Side-chain changes in a minibinder against toxin HigB-2

Target, toxin HigB-2 from Enterobacterales: MLHFIETPIFERWINDLLTPDEYQKFQAHLLTDPTAGPTISHTGGCRKIRWALPAKGKSGGIRVIYYYLTTDGEIHLLYAYPKSEQENLTDAQKAVMKKFAELIEAAK

Starting minibinder, 85 residues: MTDRERLEELIAWLIDQAKYLMNNDPELIRRVNETLDEILEIVKKTASEENYEKAKIIVKEIREAIGNKVLFVLELLYFLDTIMQ

Computed backbone of the complex, before any changes:
Amino acid sequence: MLHFIETPIFERWINDLLTPDEYQKFQAHLLTDPTAGPTISHTGGCRKIRWALPAKGKSGGIRVIYYYLTTDGEIHLLYAYPKSEQENLTDAQKAVMKKFAELIEAAK
Amino acid sequence: MTDRERLEELIAWLIDQAKYLMNNDPELIRRVNETLDEILEIVKKTASEENYEKAKIIVKEIREAIGNKVLFVLELLYFLDTIMQ
């Protein structure tokens, strides 16, 4: 069974970007296909999924970074940001995401 | 080396140490805390008073996370997002 793992840190980011109802819809979408976001190079397999919002003052929507641990059915929600804030992740952000993926895999 | 470059080097080193922190090695914990001290000194020198106050809070959270490798890494991401963006 698929389930989400998130931290209070991720909750801060996502609560600034989505209403609770919007977040529930995003989660439902990702549960239908947790591989929907393509993998990001140099992150150890973290994925980026683009999530469009209806025209309520946002264009281009948000980006959510996550790690899908297929063996355990776990979707680790790591980071979220609006498209307008950055187009690509920085090398430092990718390094953190890669370390996260390594630590999750080692805990198997 | 510029202050920004030094800060990035220190954060990269912290990221690399995360997998070793669960071993409770007192020498490593001391070096991590010293590295966090240097990070705060650089932020104090180069950032606004507001950002320095934020950095002190986040660094306190990073120190408290030393025994939890996943949280430690995520606190570093929070520092990058809040202080270095």
């Amino acid at each position: 069974m698929l389930h989400f793992i998130e931290t209070p840190i991720f909750e801060r980011w996502i609560n600034d970007l989505l209403t609770p109802d919007e977040y529930q819809k995003f989660q439902a979408h990702l549960l239908t296909d947790p591989t929907a976001g393509p993998t990001i190079s140099h992150t150890g397999g973290c994925r980026k999924i683009r999530w469009a919002l209806p025209a309520k003052g946002k264009s281009g929507g948000i980006r959510v970074i996550y790690y899908y641990l297929t063996t355990d059915g776990e979707i680790h929600l790591l980071y979220a940001y609006p498209k307008s804030e950055q187009e690509n992740l920085t090398d430092a952000q990718k390094a953190v995401m890669k370390k996260f993926a390594e630590l999750i895999e080692a805990a198997k | 080396m510029t202050d920004r470059e030094r800060l990035e080097e220190l954060i990269a080193w912290l990221i690399d140490q995360a997998k070793y922190l669960m071993n409770n090695d007192p020498e490593l914990i001391r070096r991590v805390n010293e590295t966090l001290d240097e990070i705060l000194e650089i932020v104090k020198k180069t950032a606004s008073e507001e950002n320095y106050e934020k950095a002190k809070i986040i660094v306190k959270e990073i120190r408290e996370a030393i025994g939890n490798k996943v949280l430690f890494v995520l606190e570093l991401l929070y520092f990058l997002d809040t202080i270095m963006q």

The site combines two helical stretches of the target, one bearing I9, R12 and W13, the other A92, Q93, A95, V96, K99, F100 and L103. The target's loop residue T7 and strand residues L78 and Y79 add to this largely nonpolar surface. The binder covers it mainly with helix 4, while helix 1 lies against the stretch around target K99.

All structures here are computer models, and every effect on binding is a prediction made from them, not a measurement. Each variant makes one change to the incumbent, the best binder design up to that point.

1. Q: Binder L77, in helix 4, rests against target W13, Y79, Q93 and V96. Would L77P make the binder better? A: Probably not; it looks far worse, and the starting design remains the incumbent. The variant cannot be placed reliably on the target. Proline lacks the backbone hydrogen-bond donor needed in mid-helix, so it probably distorts helix 4 while also removing a side chain that spans both halves of the site.

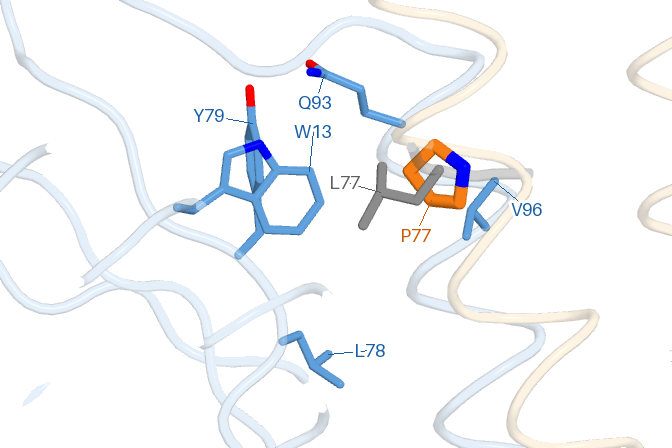
L77P laid onto the incumbent's pose, with the old side chain in gray, the new one in orange, and target W13, L78, Y79, Q93 and V96 in blue. In every panel, a dashed line is a polar contact in that particular model; a bond that most other predictions lack is treated as absent in the text.

2. Q: In binder helix 1, I15 touches target A95, V96 and K99. Would the I15F variant be expected to bind less well than the incumbent? A: Yes, it is predicted to bind far less well, so isoleucine stays. No dependable complex emerges. A rigid aromatic ring may fit poorly in the space that isoleucine fills against the target helix.

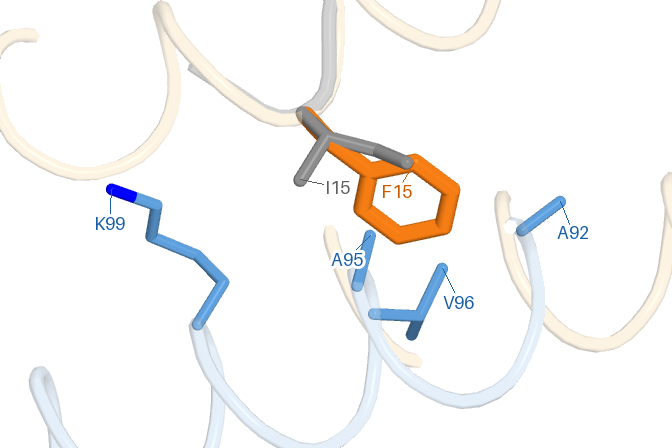
I15F superimposed on the incumbent's pose, beside target A92, A95, V96 and K99.

3. Q: Binder V73, in helix 4, sits among target V96, K99, F100 and L103. How does V73L alter the way the binder recognises the target? A: Predicted recognition worsens sharply, and the change is dropped. The binder's placement becomes uncertain. Both residues are hydrophobic, so shape is the likely issue: valine branches at the beta carbon, next to the backbone, whereas leucine carries its fork farther out.

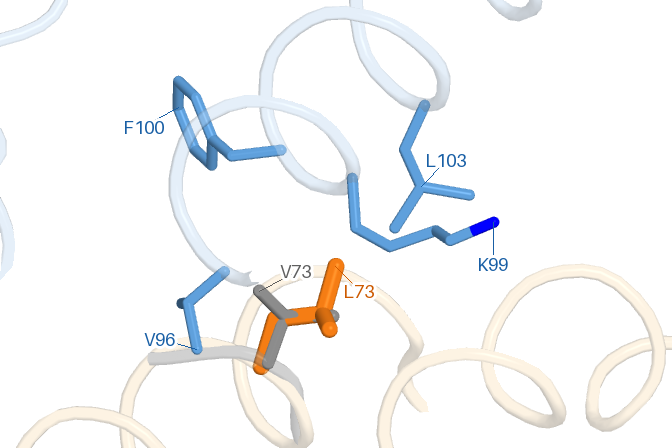
V73L laid onto the incumbent's pose, among target V96, K99, F100 and L103.

4. Q: Binder A18, in helix 1, only grazes target K99 and L103. Rank A18V against the incumbent: which is predicted to bind more strongly? A: The incumbent has the stronger computed binding and is kept. Valine does settle against target K99 and L103, but binder Y78 loses contact with target R12, and binder D81 approaches the similarly charged target E85. The added bulk may shift the binder, at a cost that outweighs moving its K19 away from target K99.

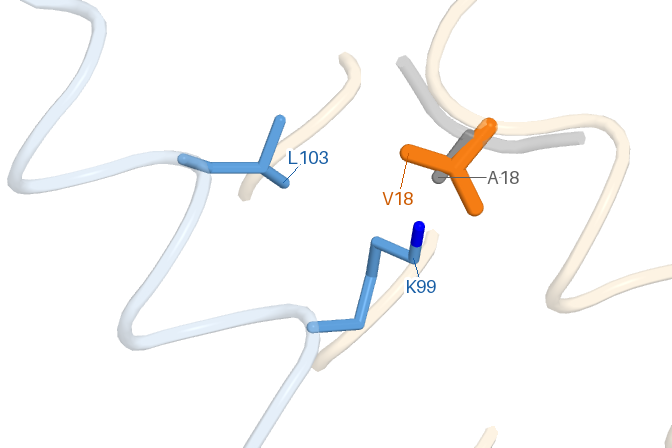
A18V beside target K99 and L103.

5. Q: A18Y puts a large ring where that alanine brushes target K99 and L103. Is it a predicted gain-of-affinity change? A: No, computed affinity falls, and alanine stays. The model offers no trustworthy arrangement from which to read contacts. Taken with the valine result, this suggests that the position has little room to spare.

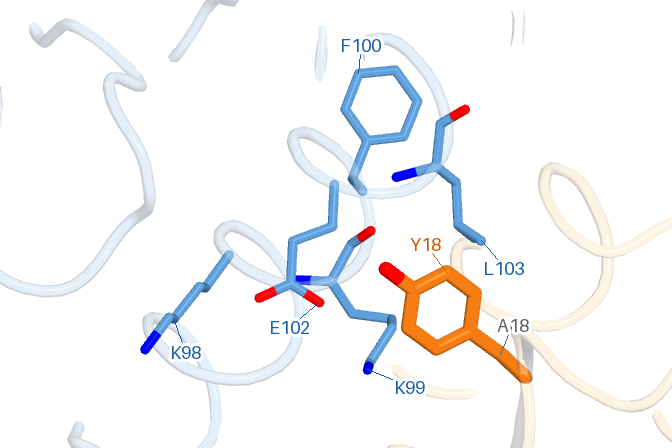
A18Y overlaid on the incumbent's pose, with target K98, K99, F100, E102 and L103.

6. Q: V73M replaces the binder valine surrounded by target V96, K99, F100 and L103. Hypothetically, would it make binding worse or better? A: Far worse, by prediction, so the incumbent stands. No well-defined binding mode is found. Methionine is flexible and nonpolar, but its long, unbranched chain apparently cannot reproduce valine's compact fit.

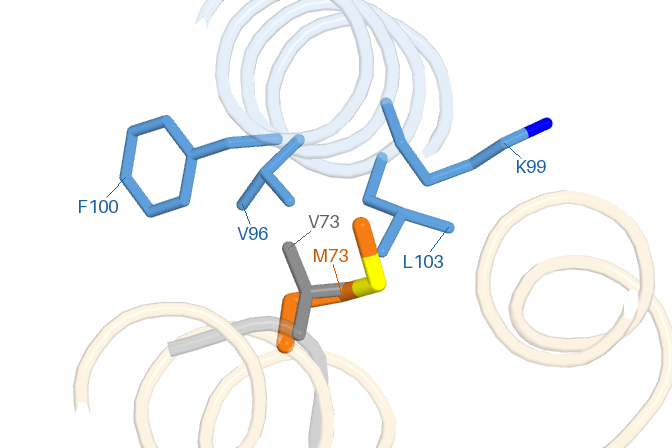
V73M placed on the incumbent's pose, with target V96, K99, F100 and L103.

7. Q: I15L exchanges the binder isoleucine lying against target A95, V96 and K99 for its isomer. Would it make the binder better? A: Probably not; it looks far worse and is discarded. The modelled complex is unreliable. Since volume and hydrophobicity hardly differ, the position of the branch probably matters, either against the target or within the binder's own fold.

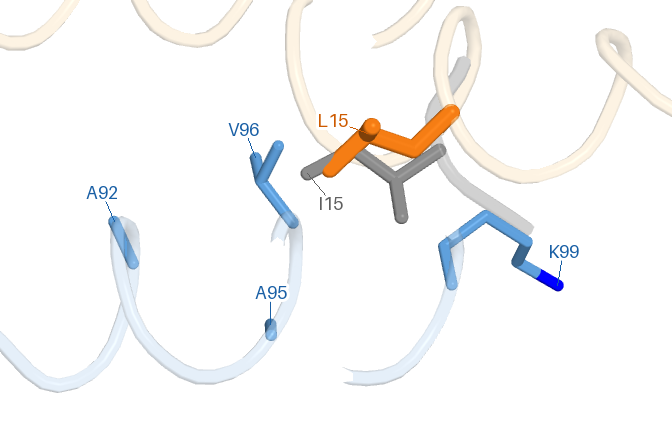
I15L near target A92, A95, V96 and K99.

8. Q: V73W brings an indole ring to the binder position facing target V96, K99, F100 and L103. Would this variant be expected to bind less well than the incumbent? A: Yes, predicted binding is much weaker, and valine is retained. The partners no longer adopt a convincing arrangement. The largest side chain plausibly holds helix 4 away from a surface that valine lets it approach closely.

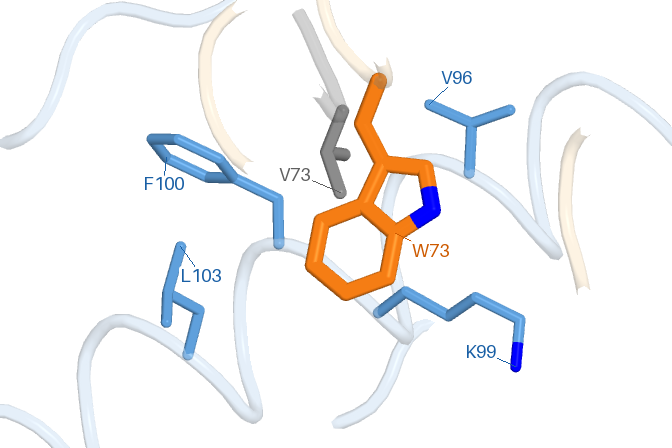
V73W with target V96, K99, F100 and L103.

9. Q: Binder A65, in helix 3, makes no consistent contact with the target. How does A65Y alter recognition? A: Predicted recognition improves, and this variant becomes the incumbent. The tyrosine reaches target I9. Elsewhere, binder L71 now meets target T7 and I9, and binder E75 forms a salt bridge with target R12, although binder V73 loses touch with target F100. The ring probably extends the nonpolar cover over target I9 and helps seat the neighbouring part of helix 4.

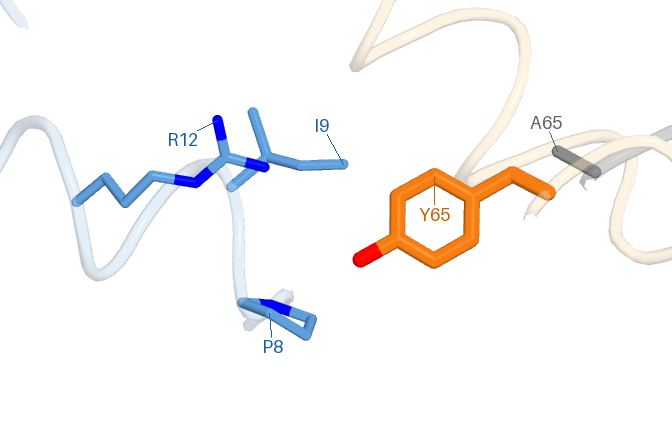
A65Y beside target P8, I9 and R12.

10. Q: Binder T82, near the end of helix 4, has no regular partner on the target. Is T82K a predicted gain-of-affinity change? A: Yes, computed affinity improves greatly, making A65Y+T82K the incumbent. The lysine merely skims target W13, so direct contacts do not explain the size of the gain. Lysine favors a helix more than threonine does, and its charge might suit the acidic residues nearby, but both ideas are conjecture.

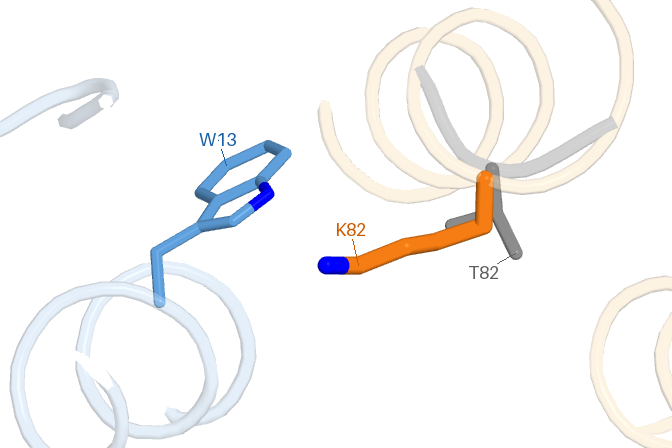
T82K with target W13.

11. Q: In the incumbent, binder V73 contacts target V96 and K99. Rank V73I against it: which is predicted to bind more strongly? A: Neither; they look about equivalent, and valine stays. Isoleucine keeps target K99, gives up V96 and reaches F100 and L103. It shares valine's beta branch, which may be why it is tolerated where the equally large leucine was not.

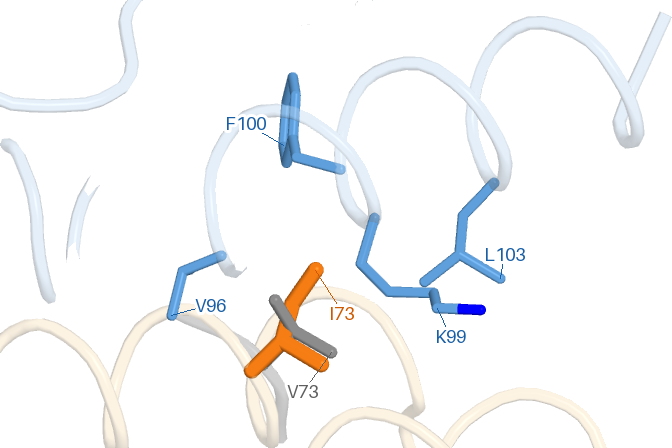
V73I among target V96, K99, F100 and L103.

12. Q: V73K puts a charged residue in place of the binder valine touching target V96 and K99. Hypothetically, would binding be worse or better? A: Much worse, according to the prediction, and the change is rejected. The binder finds no clear position on the target. Lysine lacks the compact branched shape, and would probably bury a positive charge among nonpolar groups and next to the positive target K99.

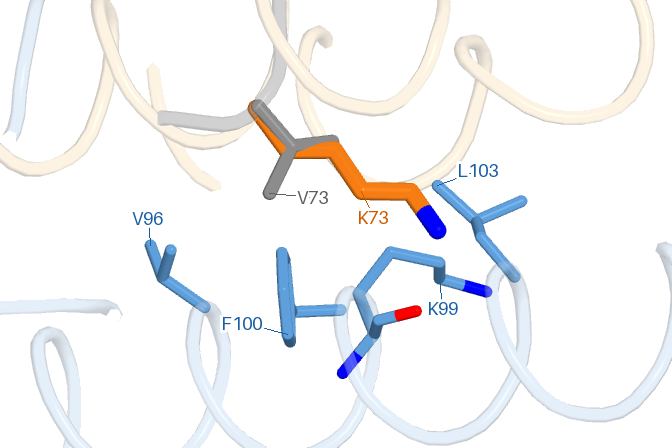
V73K laid onto the incumbent's pose, facing target V96, K99, F100 and L103.

13. Q: Binder I57, in helix 3, has no lasting contact with the target. Would I57E make the binder better? A: Probably not; it looks essentially unchanged and is not carried forward. Glutamate finds no target partner either. Even this large shift in chemistry seems to matter little, presumably because it lies away from the interface.

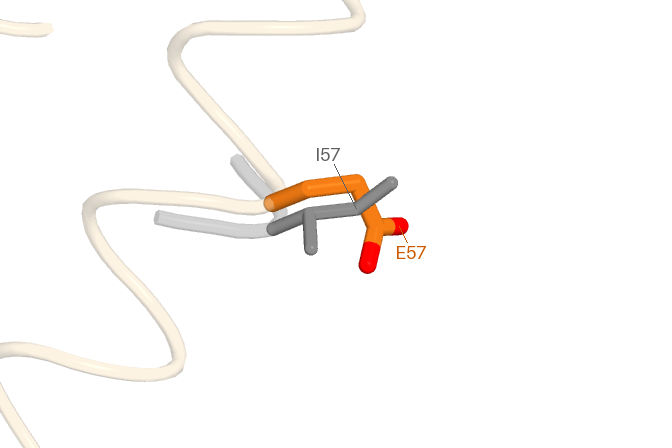
I57E, with no target residue close enough to be drawn.

14. Q: Binder D81, in helix 4, lies against target W13 and Y79 and hydrogen-bonds to both, but is also near the negative target E85. Would the D81L variant be expected to bind less well than the incumbent? A: Yes, far less well in the model, so aspartate stays. No credible docking results. Leucine removes the like-charge pairing but cannot accept hydrogen bonds from an indole NH or a phenolic hydroxyl, and those bonds appear to be worth much more.

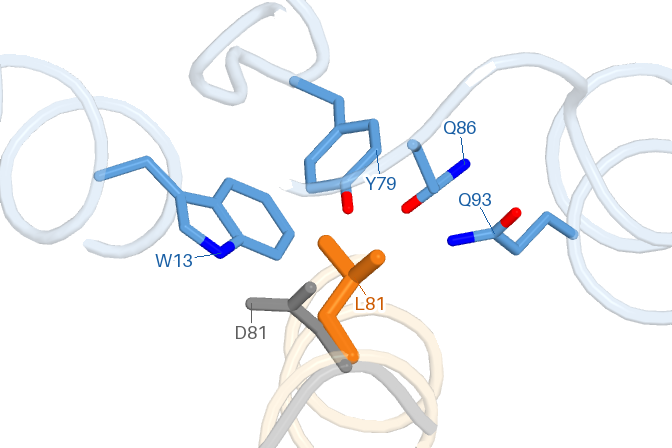
D81L superimposed on the incumbent's pose, with target W13, Y79, Q86 and Q93.

15. Q: Binder K19, in helix 1, holds its positive charge close to target K99. How does K19M alter recognition? A: Predicted recognition is about the same, and the incumbent keeps its lysine. Methionine removes the charge and touches target L103. Perhaps the repulsion was mild to begin with, since flexible lysines at the rim of an interface can be screened by water.

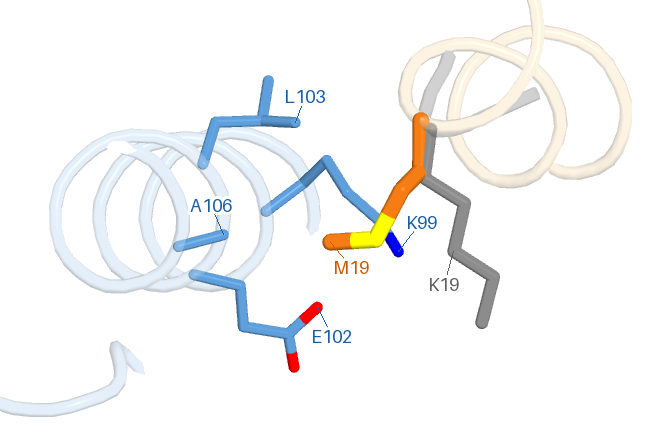
K19M near target K99, E102, L103 and A106.

16. Q: Binder L74, in helix 4, nestles among target T7, I9, L78 and F100. Rank L74K against the incumbent: which is predicted to bind more strongly? A: The incumbent, by a wide computed margin, so leucine remains. The variant's orientation on the target is unresolved. Lysine would likely have to shed water to enter this mostly hydrophobic hollow, with no opposite charge to compensate.

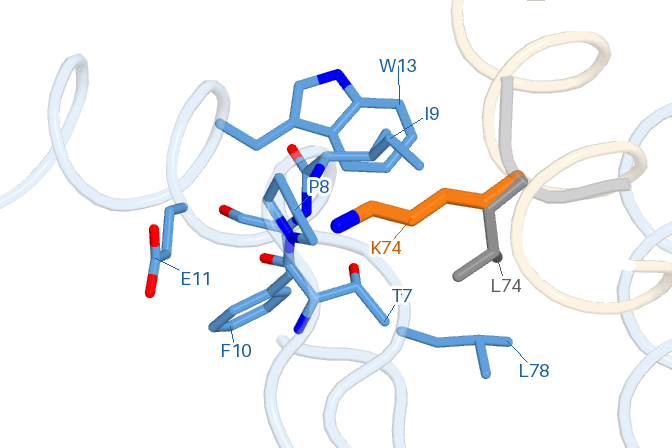
L74K overlaid on the incumbent's pose, with target residues including T7, I9, W13 and L78.

17. Q: Binder Y78, in helix 4, spreads across target I9, R12 and W13. Is Y78A a predicted gain-of-affinity change? A: No, expected affinity drops steeply, and tyrosine is kept. The complex can no longer be modelled with confidence. A methyl group cannot cover the area of an aromatic ring, so the binder probably loses much of its packing against this target helix.

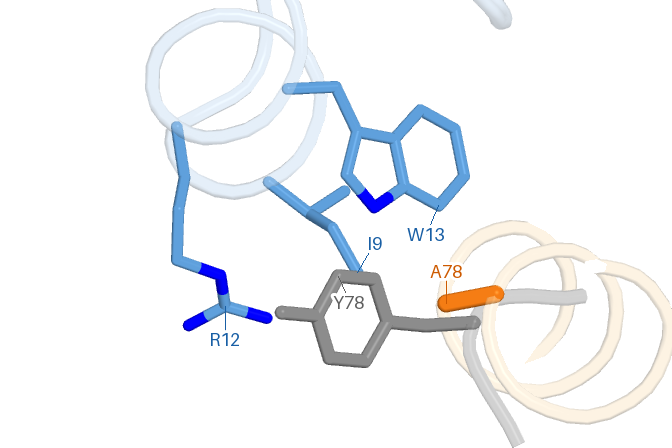
Y78A beside target I9, R12 and W13.

18. Q: In the incumbent, binder I15 leans on target V96 and K99. Hypothetically, would I15W make binding worse or better? A: Predicted binding is far worse, and the incumbent holds. There is no reliable structure to inspect. Tryptophan may simply be too bulky, but together with phenylalanine and leucine it points to a need for isoleucine's particular shape.

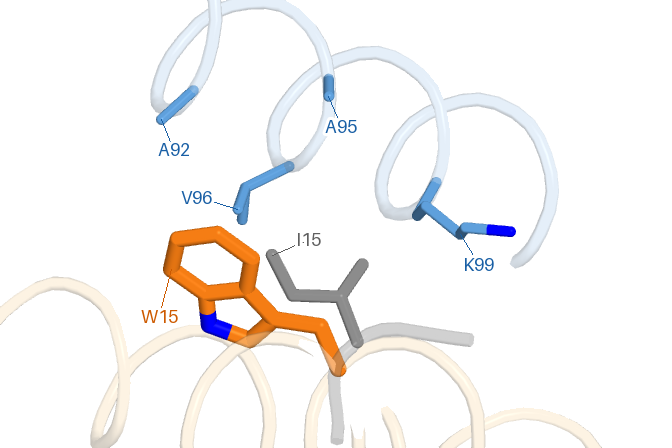
I15W with target A92, A95, V96 and K99.

19. Q: Binder K69, at the start of helix 4, touches target L103. Would K69P make the binder better? A: Probably, yes, and the change joins the incumbent. Proline keeps the contact with target L103, which binder V70 now shares. Binder D81 packs less closely against target W13 but retains the hydrogen bond. Unlike position 77, the first turn of a helix needs no backbone donor, so proline's rigidity may help set helix 4 in place.

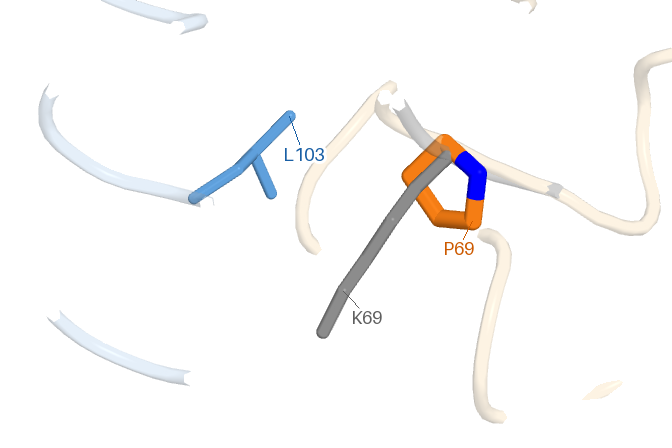
K69P beside target L103.

The best design overall is A65Y+T82K+K69P, which is predicted to bind far better than the start. Its sequence: MTDRERLEELIAWLIDQAKYLMNNDPELIRRVNETLDEILEIVKKTASEENYEKAKIIVKEIREYIGNPVLFVLELLYFLDKIMQ

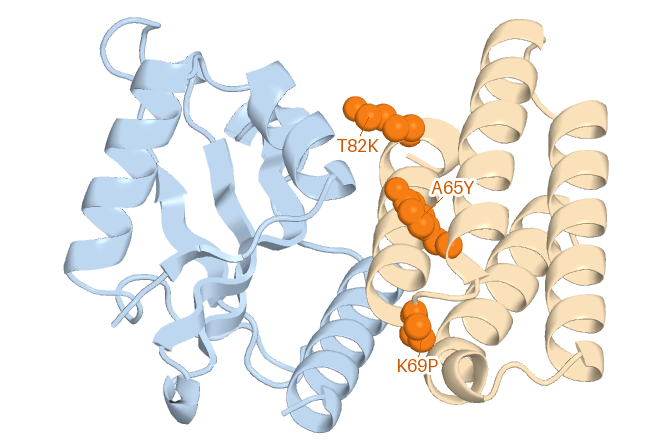
The whole final complex, with the target pale blue, the binder pale orange, and the side chains changed by A65Y+T82K+K69P as orange spheres.

The predictions favor a binder that lays an unbroken helix with a hydrophobic face across this site. Binder L74 fills the hollow formed by target T7, I9, L78 and F100, binder L77 spans target W13, Y79 and V96, and the ring of binder Y78 covers target I9, R12 and W13. Alongside them, binder D81 supplies hydrogen bonds to target W13 and Y79, and appears worth keeping despite the nearby target E85.

Against the target helix bearing V96 and K99, shape seems to count as much as hydrophobicity. The favored binder residues are beta-branched valine or isoleucine at 73, isoleucine at 15 and a small alanine at 18. The predicted gains lie around this core: a tyrosine at binder position 65 that reaches target I9, a proline at 69 where the helix begins, and a lysine at 82 whose benefit the contacts leave unexplained.

The predictions argue against proline in the middle of the binding helix, lysine at binder positions 73 or 74, leucine or aromatic rings at 15 or 73, methionine at 73 and extra bulk at 18. They also disfavor trimming away the ring at 78 or trading the hydrogen bonds at 81 for a nonpolar side chain.